Designing a nanobody against an archaeal thioredoxin

The starting design is a 124-residue nanobody (VHH) that sits against loops and neighbouring helices of an archaeal thioredoxin, making most of its contacts through CDR3.

Target sequence: MERLTGADFDGTKLSRDGTLAVTFSAKWCPYCRDFMAKFKTAELSVEKAMGDVTDEESALWDDFKLEVVPTLVLFRDGEAVWRRDGARHVGLNGADIDALRAAL

Starting nanobody: QVQLQESGGGLEQAGDSLRLSCAASGLIPSTYGSGWFRQAPGKEREFVAYINGYDGSTYYTNSVKGRFTISRDNAKNTVYLQMNSLKPEDTAVYYCARIDPLYRFVKAENYAYWGQGTQVTVSS

Folding the sequences together gives this model.
Amino acid sequence: MERLTGADFDGTKLSRDGTLAVTFSAKWCPYCRDFMAKFKTAELSVEKAMGDVTDEESALWDDFKLEVVPTLVLFRDGEAVWRRDGARHVGLNGADIDALRAAL
Amino acid sequence: QVQLQESGGGLEQAGDSLRLSCAASGLIPSTYGSGWFRQAPGKEREFVAYINGYDGSTYYTNSVKGRFTISRDNAKNTVYLQMNSLKPEDTAVYYCARIDPLYRFVKAENYAYWGQGTQVTVSS
């Protein structure tokens, strides 16, 4: 699974065509660890990547107005078109992957 | 009701060491992380150190890296801040706090539980 950082974005725009599902994730967050295990093995019709925000100084925090991690974002031709923020005490789970599939 | 109580503050000279303790009572989810913040007179509360409740990994603001160490004793429900090589710039009220690790740990507004603070004064 590809790892993205702030260098891969200009503001919220990703420099690539096509459809990409990105989970913004930090190594210090146990909800991210749990969700990434499910996300990595999930069968999706689109490519998957991890947006790494482990560094608290990453521009991605402010650029995407990330209040929580994990946060799942669908990109279509470089534009963020769908988003699911993690829920308190839960993070993200299989239901959020199902919601992503419905948005494809 | 959750209560956090800092202790161990005092007056020190530059170069000295001091250890702060933060004892917790009440129910706090074991996944919650622990942070230390400090506030000097006339300034905003600033992030100092964080320890992850899940795996014990630690993070520090740049001005204290290599001098301060955050640690925990889960059996005592207590978090510590070991402060070595103290500088006058470390003078502040130090607060401990707890956070759901879903949120950014450097932002004070994200913390759910706070202690009342302990004064640390470092003279030159």

Numbering runs sequentially along each chain rather than by an antibody scheme, and residues belong to the nanobody unless marked as the target's. In CDR3, L102 lies among target Y31, V68, G86 and A87 and pairs its backbone with that of target V69, while R104 forms salt bridges with target E56 and D62. CDR2 covers target W28, P30 and R33, and CDR1 reaches target H89. All structures and binding effects here, however reasonable they look, are computed rather than measured.

Round 1 makes the replacements D55E, Y59R and V106R. D55 forms a salt bridge with target R33, Y59 rests on target W28, and V106 lies against target E56. Together they are predicted to improve binding, and the variant becomes the running best. E55 and R59 only graze the target, whereas R106 stays against target E56 and adds a hydrogen bond to it through its own backbone. That bond may help, but the three effects cannot be separated here.

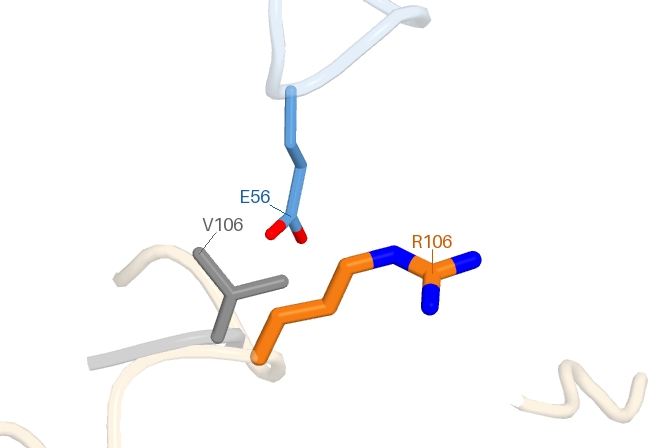
V106R beside target E56, with the old side chain in gray, the new one in orange and the target in blue. In every panel, a dashed line is a polar contact in that particular model; a bond that most other predictions lack is treated as absent in the text.

Round 2 tries L102S, at a leucine that now touches target Y31, V68 and R88. The replacement is predicted to impair binding and is dropped. Serine keeps the backbone bond to target V69 but packs only against target Y31, so it is probably too short to fill the site.

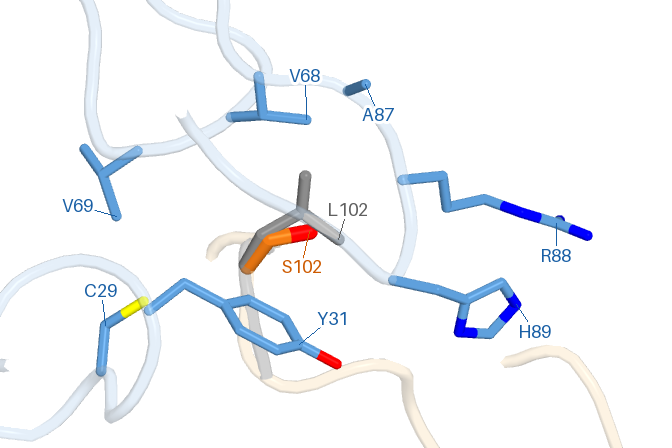
L102S among target Y31, V68, V69 and R88.

Round 3 pairs Y32R with R106T. Y32 hydrogen-bonds to target R88 and H89, and R106 holds target E56. The pair is predicted to be strongly deleterious, leaving the running best unchanged. No reliable pose emerges. An arginine near target R88 could be repelled, though the loss of R106 may also matter.

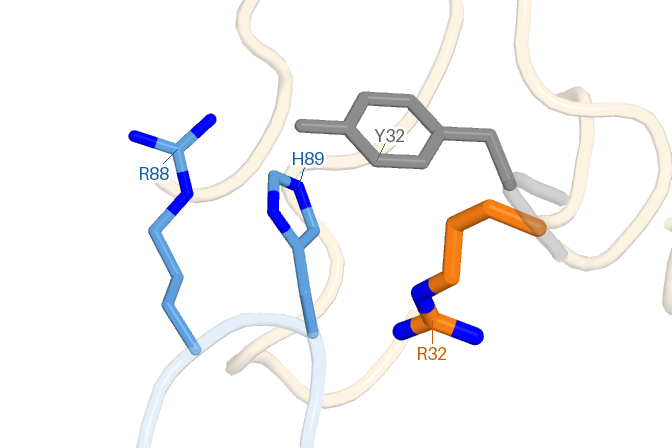
Y32R laid onto the earlier pose, near target R88 and H89.

Round 4 combines Y54W, L102R and R104N. Y54 contacts target P30 and R33, L102 sits among target Y31, V68 and R88, and R104 lies on target E56 and W61 while pairing with target D62. The set is predicted to impair binding severely and is discarded. The nanobody cannot be placed with confidence, so the cause is uncertain, although asparagine has neither the reach nor the charge of R104.

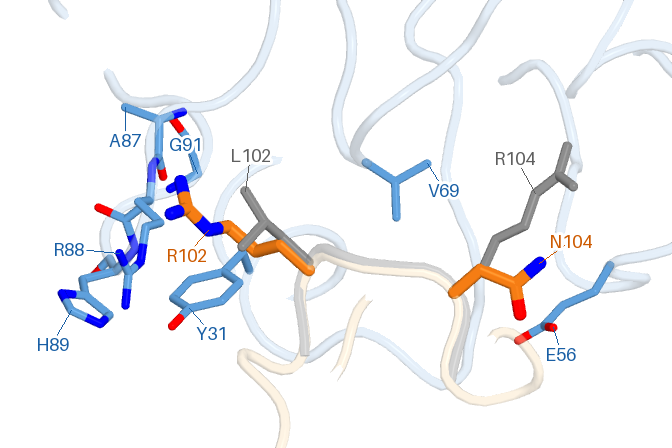
L102R and R104N overlaid on the earlier pose, with target Y31, E56, V69 and R88.

Round 5 introduces D100K, Y103L and R104E. D100 hydrogen-bonds to target Y31 and the backbone of target H89, Y103 leans on target V68, and R104 pairs with target D62. This variant is predicted to be highly deleterious and is not kept. Its pose is unresolved, but both charge reversals are suspect: glutamate would face target acids, and lysine would lie near target R88.

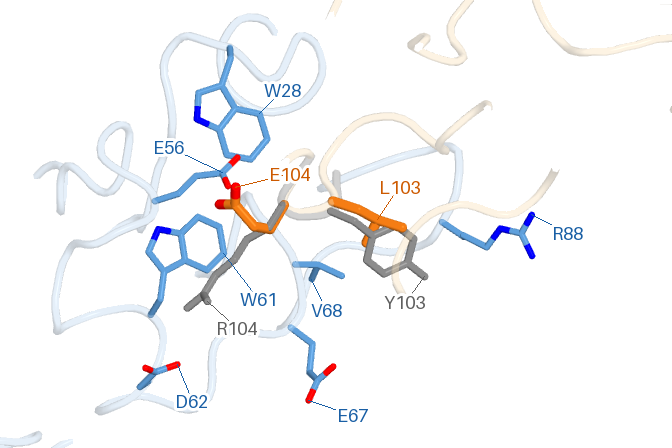
R104E and Y103L on the earlier pose, with target E56, W61, D62 and V68.

In round 6, N52R and Y54R change CDR2, where N52 hydrogen-bonds to the backbone of target W28 and Y54 touches target P30 and R33. They are predicted to impair binding greatly, and the running best stands. There is no dependable pose to inspect. Two arginines may be poorly suited to a surface that already carries target K27 and R33.

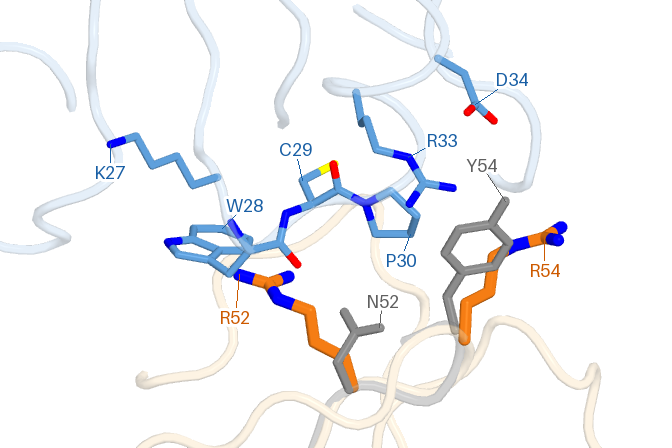
N52R and Y54R on the earlier pose, near target K27, W28, P30 and R33.

Round 7 tests P29S and L102W. P29 only brushes target H89, while L102 fits against target Y31, V68 and R88. Predicted to be strongly deleterious, the pair is set aside. No trustworthy contacts are available, though a rigid indole may be too bulky for the leucine's place.

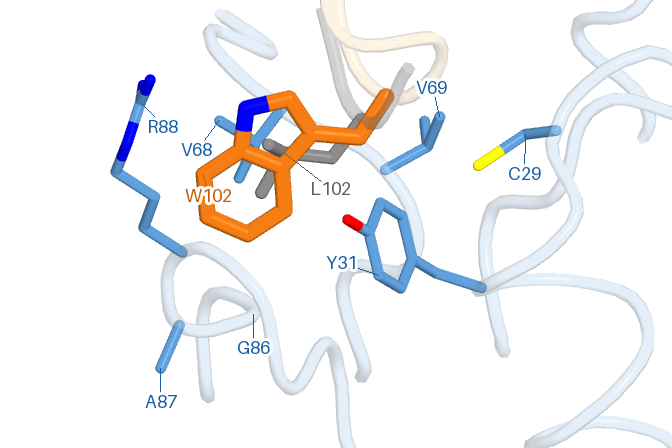
L102W with target Y31, V68, V69 and R88.

Round 8 changes that same leucine alone, with L102Y. The replacement is predicted to impair binding sharply, so leucine stays. Tyrosine keeps the old contacts, adds packing on target V69 and A87, and hydrogen-bonds to the backbone of target R88. Elsewhere, D100 trades its bond to the backbone of target H89 for one to the side chain, and R106 loses its backbone bond to target E56. Fitting the ring may strain the rest of CDR3, which would explain why extra local contacts do not pay.

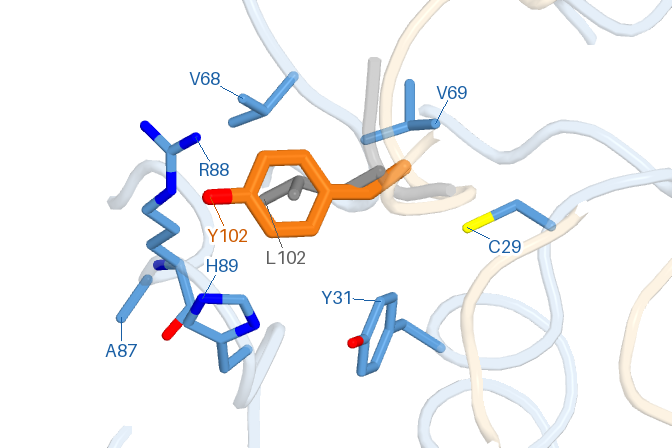
L102Y among target Y31, V68, V69, A87 and R88.

Round 9 brings R104L and R106K. Both arginines touch target E56, and R104 also contacts target W61 and D62. The combination is predicted to be about neutral, and the running best is retained. L104 gives up the salt bridge to target D62 but lies against target W28, E56 and W61, while K106 gains a salt bridge to target E57. Gains and losses, including several elsewhere, plausibly cancel.

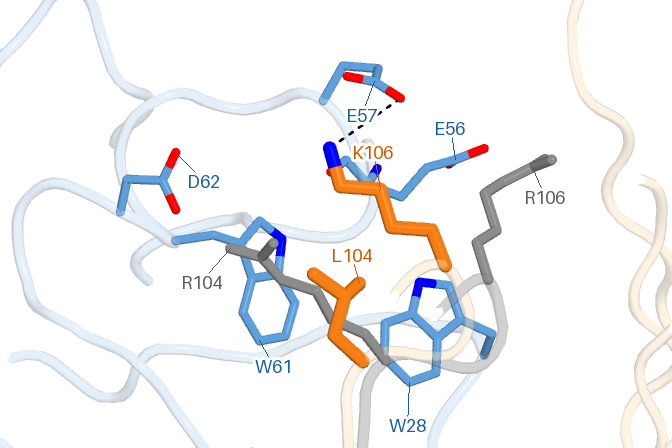
R104L and R106K with target W28, E56, E57, W61 and D62.

Round 10 groups T31N, N52R and L102Y. T31 hydrogen-bonds to target Y31, N52 to the backbone of target W28, and L102 occupies its site by target V68. The three are predicted to be very deleterious and are not adopted. The model gives no convincing pose. Judging from round 8, L102Y could be enough to account for the loss.

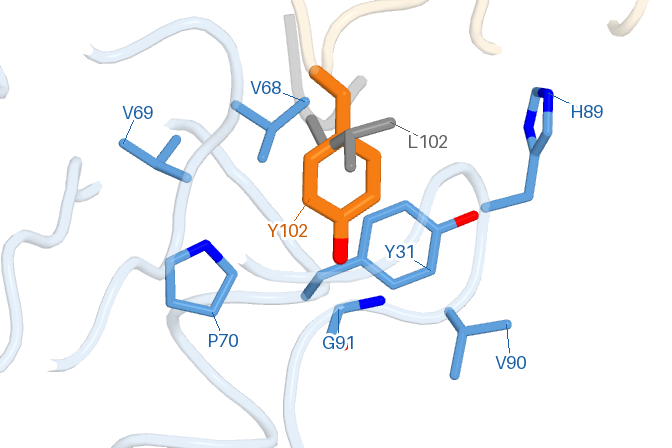
L102Y with target Y31, V68, V69 and H89.

Round 11 applies T31K, Y103F and R104E to residues that contact target Y31, V68 and D62, respectively. These replacements are predicted to impair binding heavily, and none is carried forward. The placement is again uncertain. R104E is shared with round 5, which suggests, without proving, that the acidic patch disfavors another negative charge.

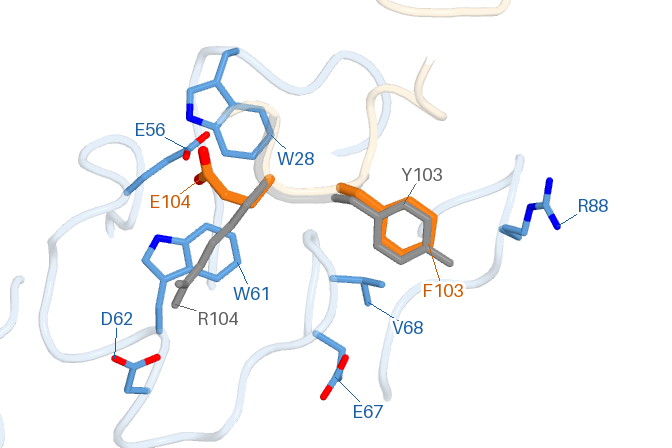
R104E and Y103F set on the earlier pose, with target E56, W61, D62 and V68.

Round 12 joins Y32D and L102R. Y32 hydrogen-bonds to target R88 and H89, and L102 touches target Y31, V68 and R88. The pair is predicted to be beneficial and enters the running best. R102 preserves the leucine's packing and backbone pairing, reaches target A87 and hydrogen-bonds to the backbone of target G86. Its slender, flexible chain may fit where serine is too short and rings too wide. D32 has no stable contact in this model, but might offset the charge of R102 close to target R88. L102R also appeared in round 4, so its companions evidently matter.

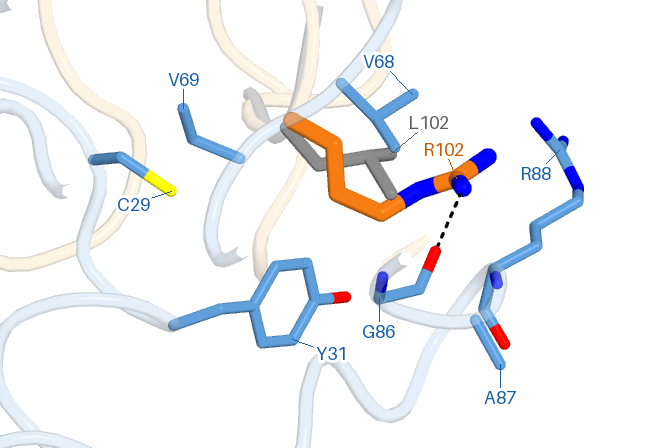
L102R among target Y31, V68, V69, G86, A87 and R88.

Round 13 makes the single replacement R59Y, where the arginine scarcely reaches target W28. This return to the starting residue is predicted to improve binding and is kept. Tyrosine again rests on target W28, and aromatic packing is the likely benefit. The gain in round 1 therefore probably came despite Y59R.

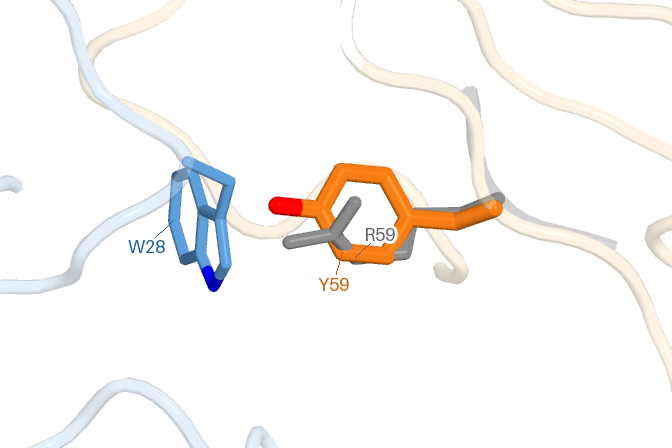
R59Y beside target W28.

Round 14 tries F105L. The phenylalanine lies on target W28 and hydrogen-bonds through its backbone to target E56. Leucine is predicted to be strongly deleterious here, so F105 remains. Both interactions survive, although R104 loses its contact with target W28. The contacts do not explain so large an effect, but the tryptophan may prefer an aromatic partner.

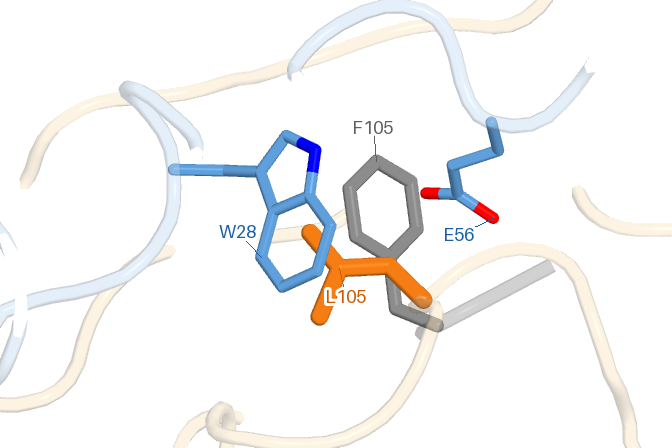
F105L with target W28 and E56.

Round 15 combines Y103R and K107R. Y103 sits against target V68, and K107 makes only glancing contact with target E56. The two are predicted to improve binding, giving a new running best. R103 forms a salt bridge with target E67, while R107 stays peripheral. The new charge pair is the likelier cause, though this round does not isolate it.

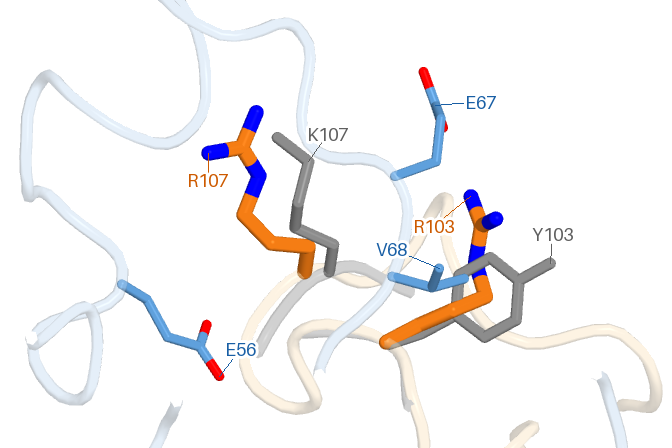
Y103R and K107R with target E56, E67 and V68.

In round 16, R103T replaces the arginine paired with target E67. It is predicted to impair binding severely and is rejected. Threonine only skims target W28, E67 and V68. It offers neither the arginine's salt bridge nor the earlier tyrosine's packing, suggesting that this position needs reach.

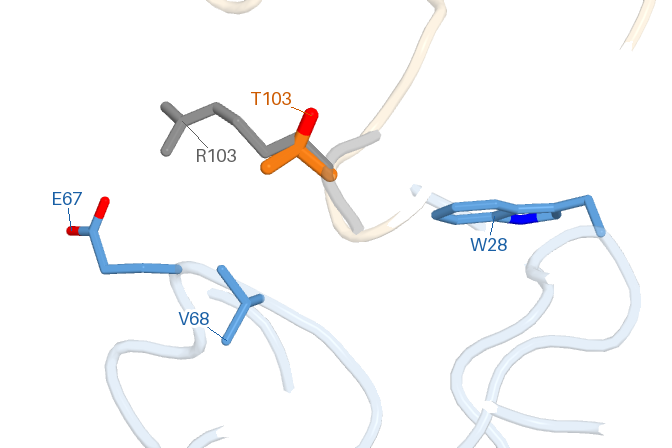
R103T near target W28, E67 and V68.

Round 17 tests Y54I with R102W. Y54 now lies on target P30 and Y31, and R102 bonds to the backbones of target V69 and G86. The variant is predicted to be highly deleterious, and the running best holds. I54 keeps the tyrosine's contacts, but W102 loses both hydrogen bonds, and a salt bridge that D32 has by now formed with target R88 disappears. As in rounds 7 and 8, a ring at 102 is the probable problem.

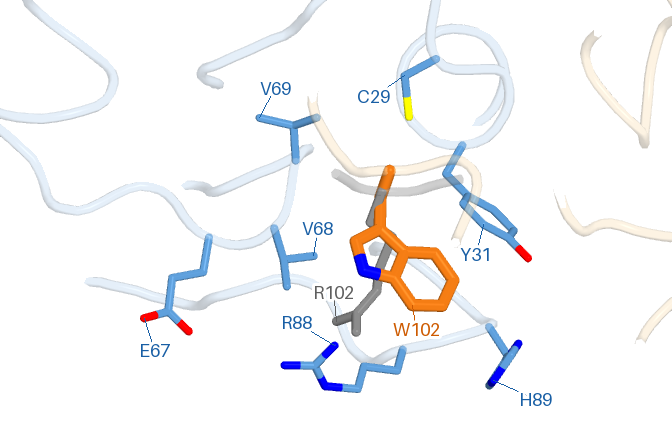
R102W among target Y31, V68, V69, R88 and H89.

Round 18 makes D100N and P101F. At this stage D100 forms a salt bridge with target R88, and P101 rests on target Y31. Together the replacements are predicted to impair binding greatly, and both are dropped. No pose can be trusted, so the lost charge and the lost proline both remain possible causes.

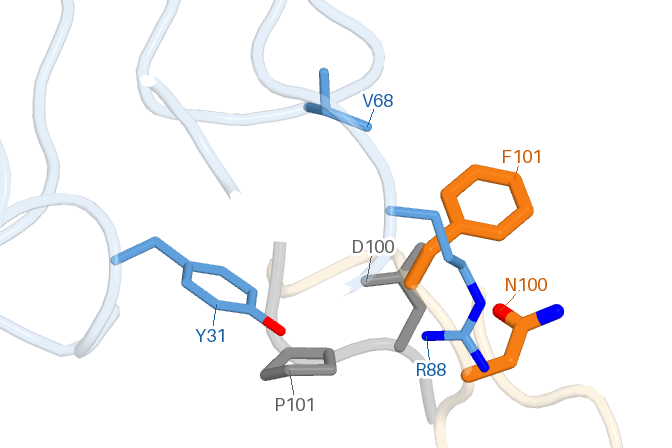
D100N and P101F placed on the earlier pose, with target Y31, V68 and R88.

Round 19 takes P101F alone, at the proline against target Y31. It too is predicted to be strongly deleterious and is not retained. Phenylalanine touches target P30 and Y31, but D100 no longer packs against target R88, nor R102 against target A87. Proline probably holds the loop in a shape that positions both neighbours.

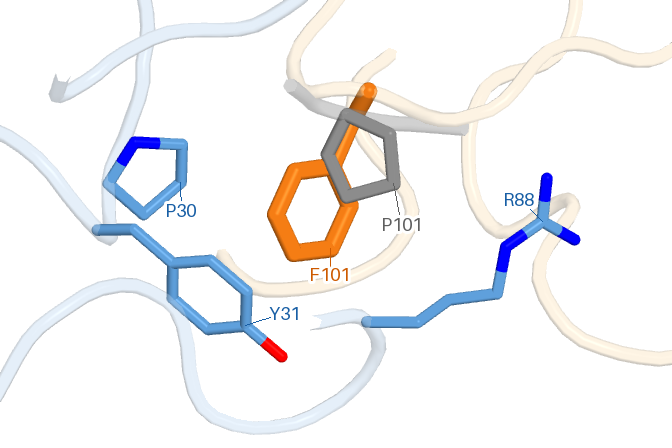
P101F with target P30, Y31 and R88.

The best design overall comes from round 15 and is predicted to bind far better than the start, with a confidently modelled interface. It carries Y32D, D55E, L102R, Y103R, V106R and K107R.

Final nanobody: QVQLQESGGGLEQAGDSLRLSCAASGLIPSTDGSGWFRQAPGKEREFVAYINGYEGSTYYTNSVKGRFTISRDNAKNTVYLQMNSLKPEDTAVYYCARIDPRRRFRRAENYAYWGQGTQVTVSS

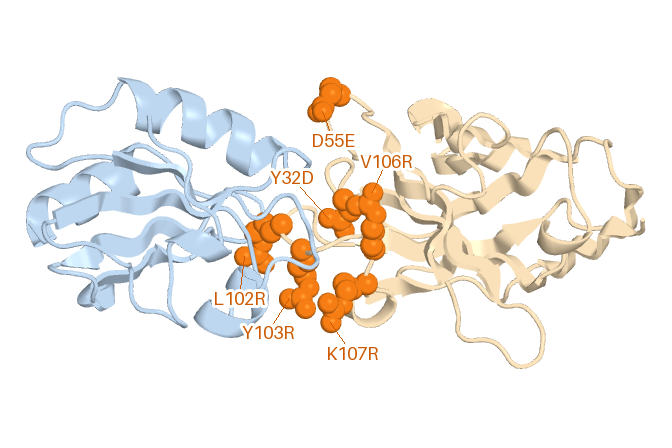
The final complex, with the target in pale blue, the nanobody in pale orange and side chains that differ from the start as orange spheres.

The predictions favor a CDR3 that offers long, positive side chains to the target's acids: R103 to target E67, R104 to target D62 and E56, and R106 alongside target E56. Leucine at 104 is tolerated together with lysine at 106. The target's basic residues are met by acids, with D32 and D100 at target R88 and E55 at target R33. Target W28 is best served by aromatic Y59 and F105, while Y54 and P101 cover target Y31. Position 102 favors a non-aromatic chain long enough to pack while its backbone pairs with target V69: leucine or, better, arginine accompanied by D32.

The clearest things to avoid are a ring or serine at 102, threonine at 103, leucine at 105 and phenylalanine in place of P101. Glutamate at 104 and arginine at 52 also look unfavorable, although they were tested only alongside other replacements.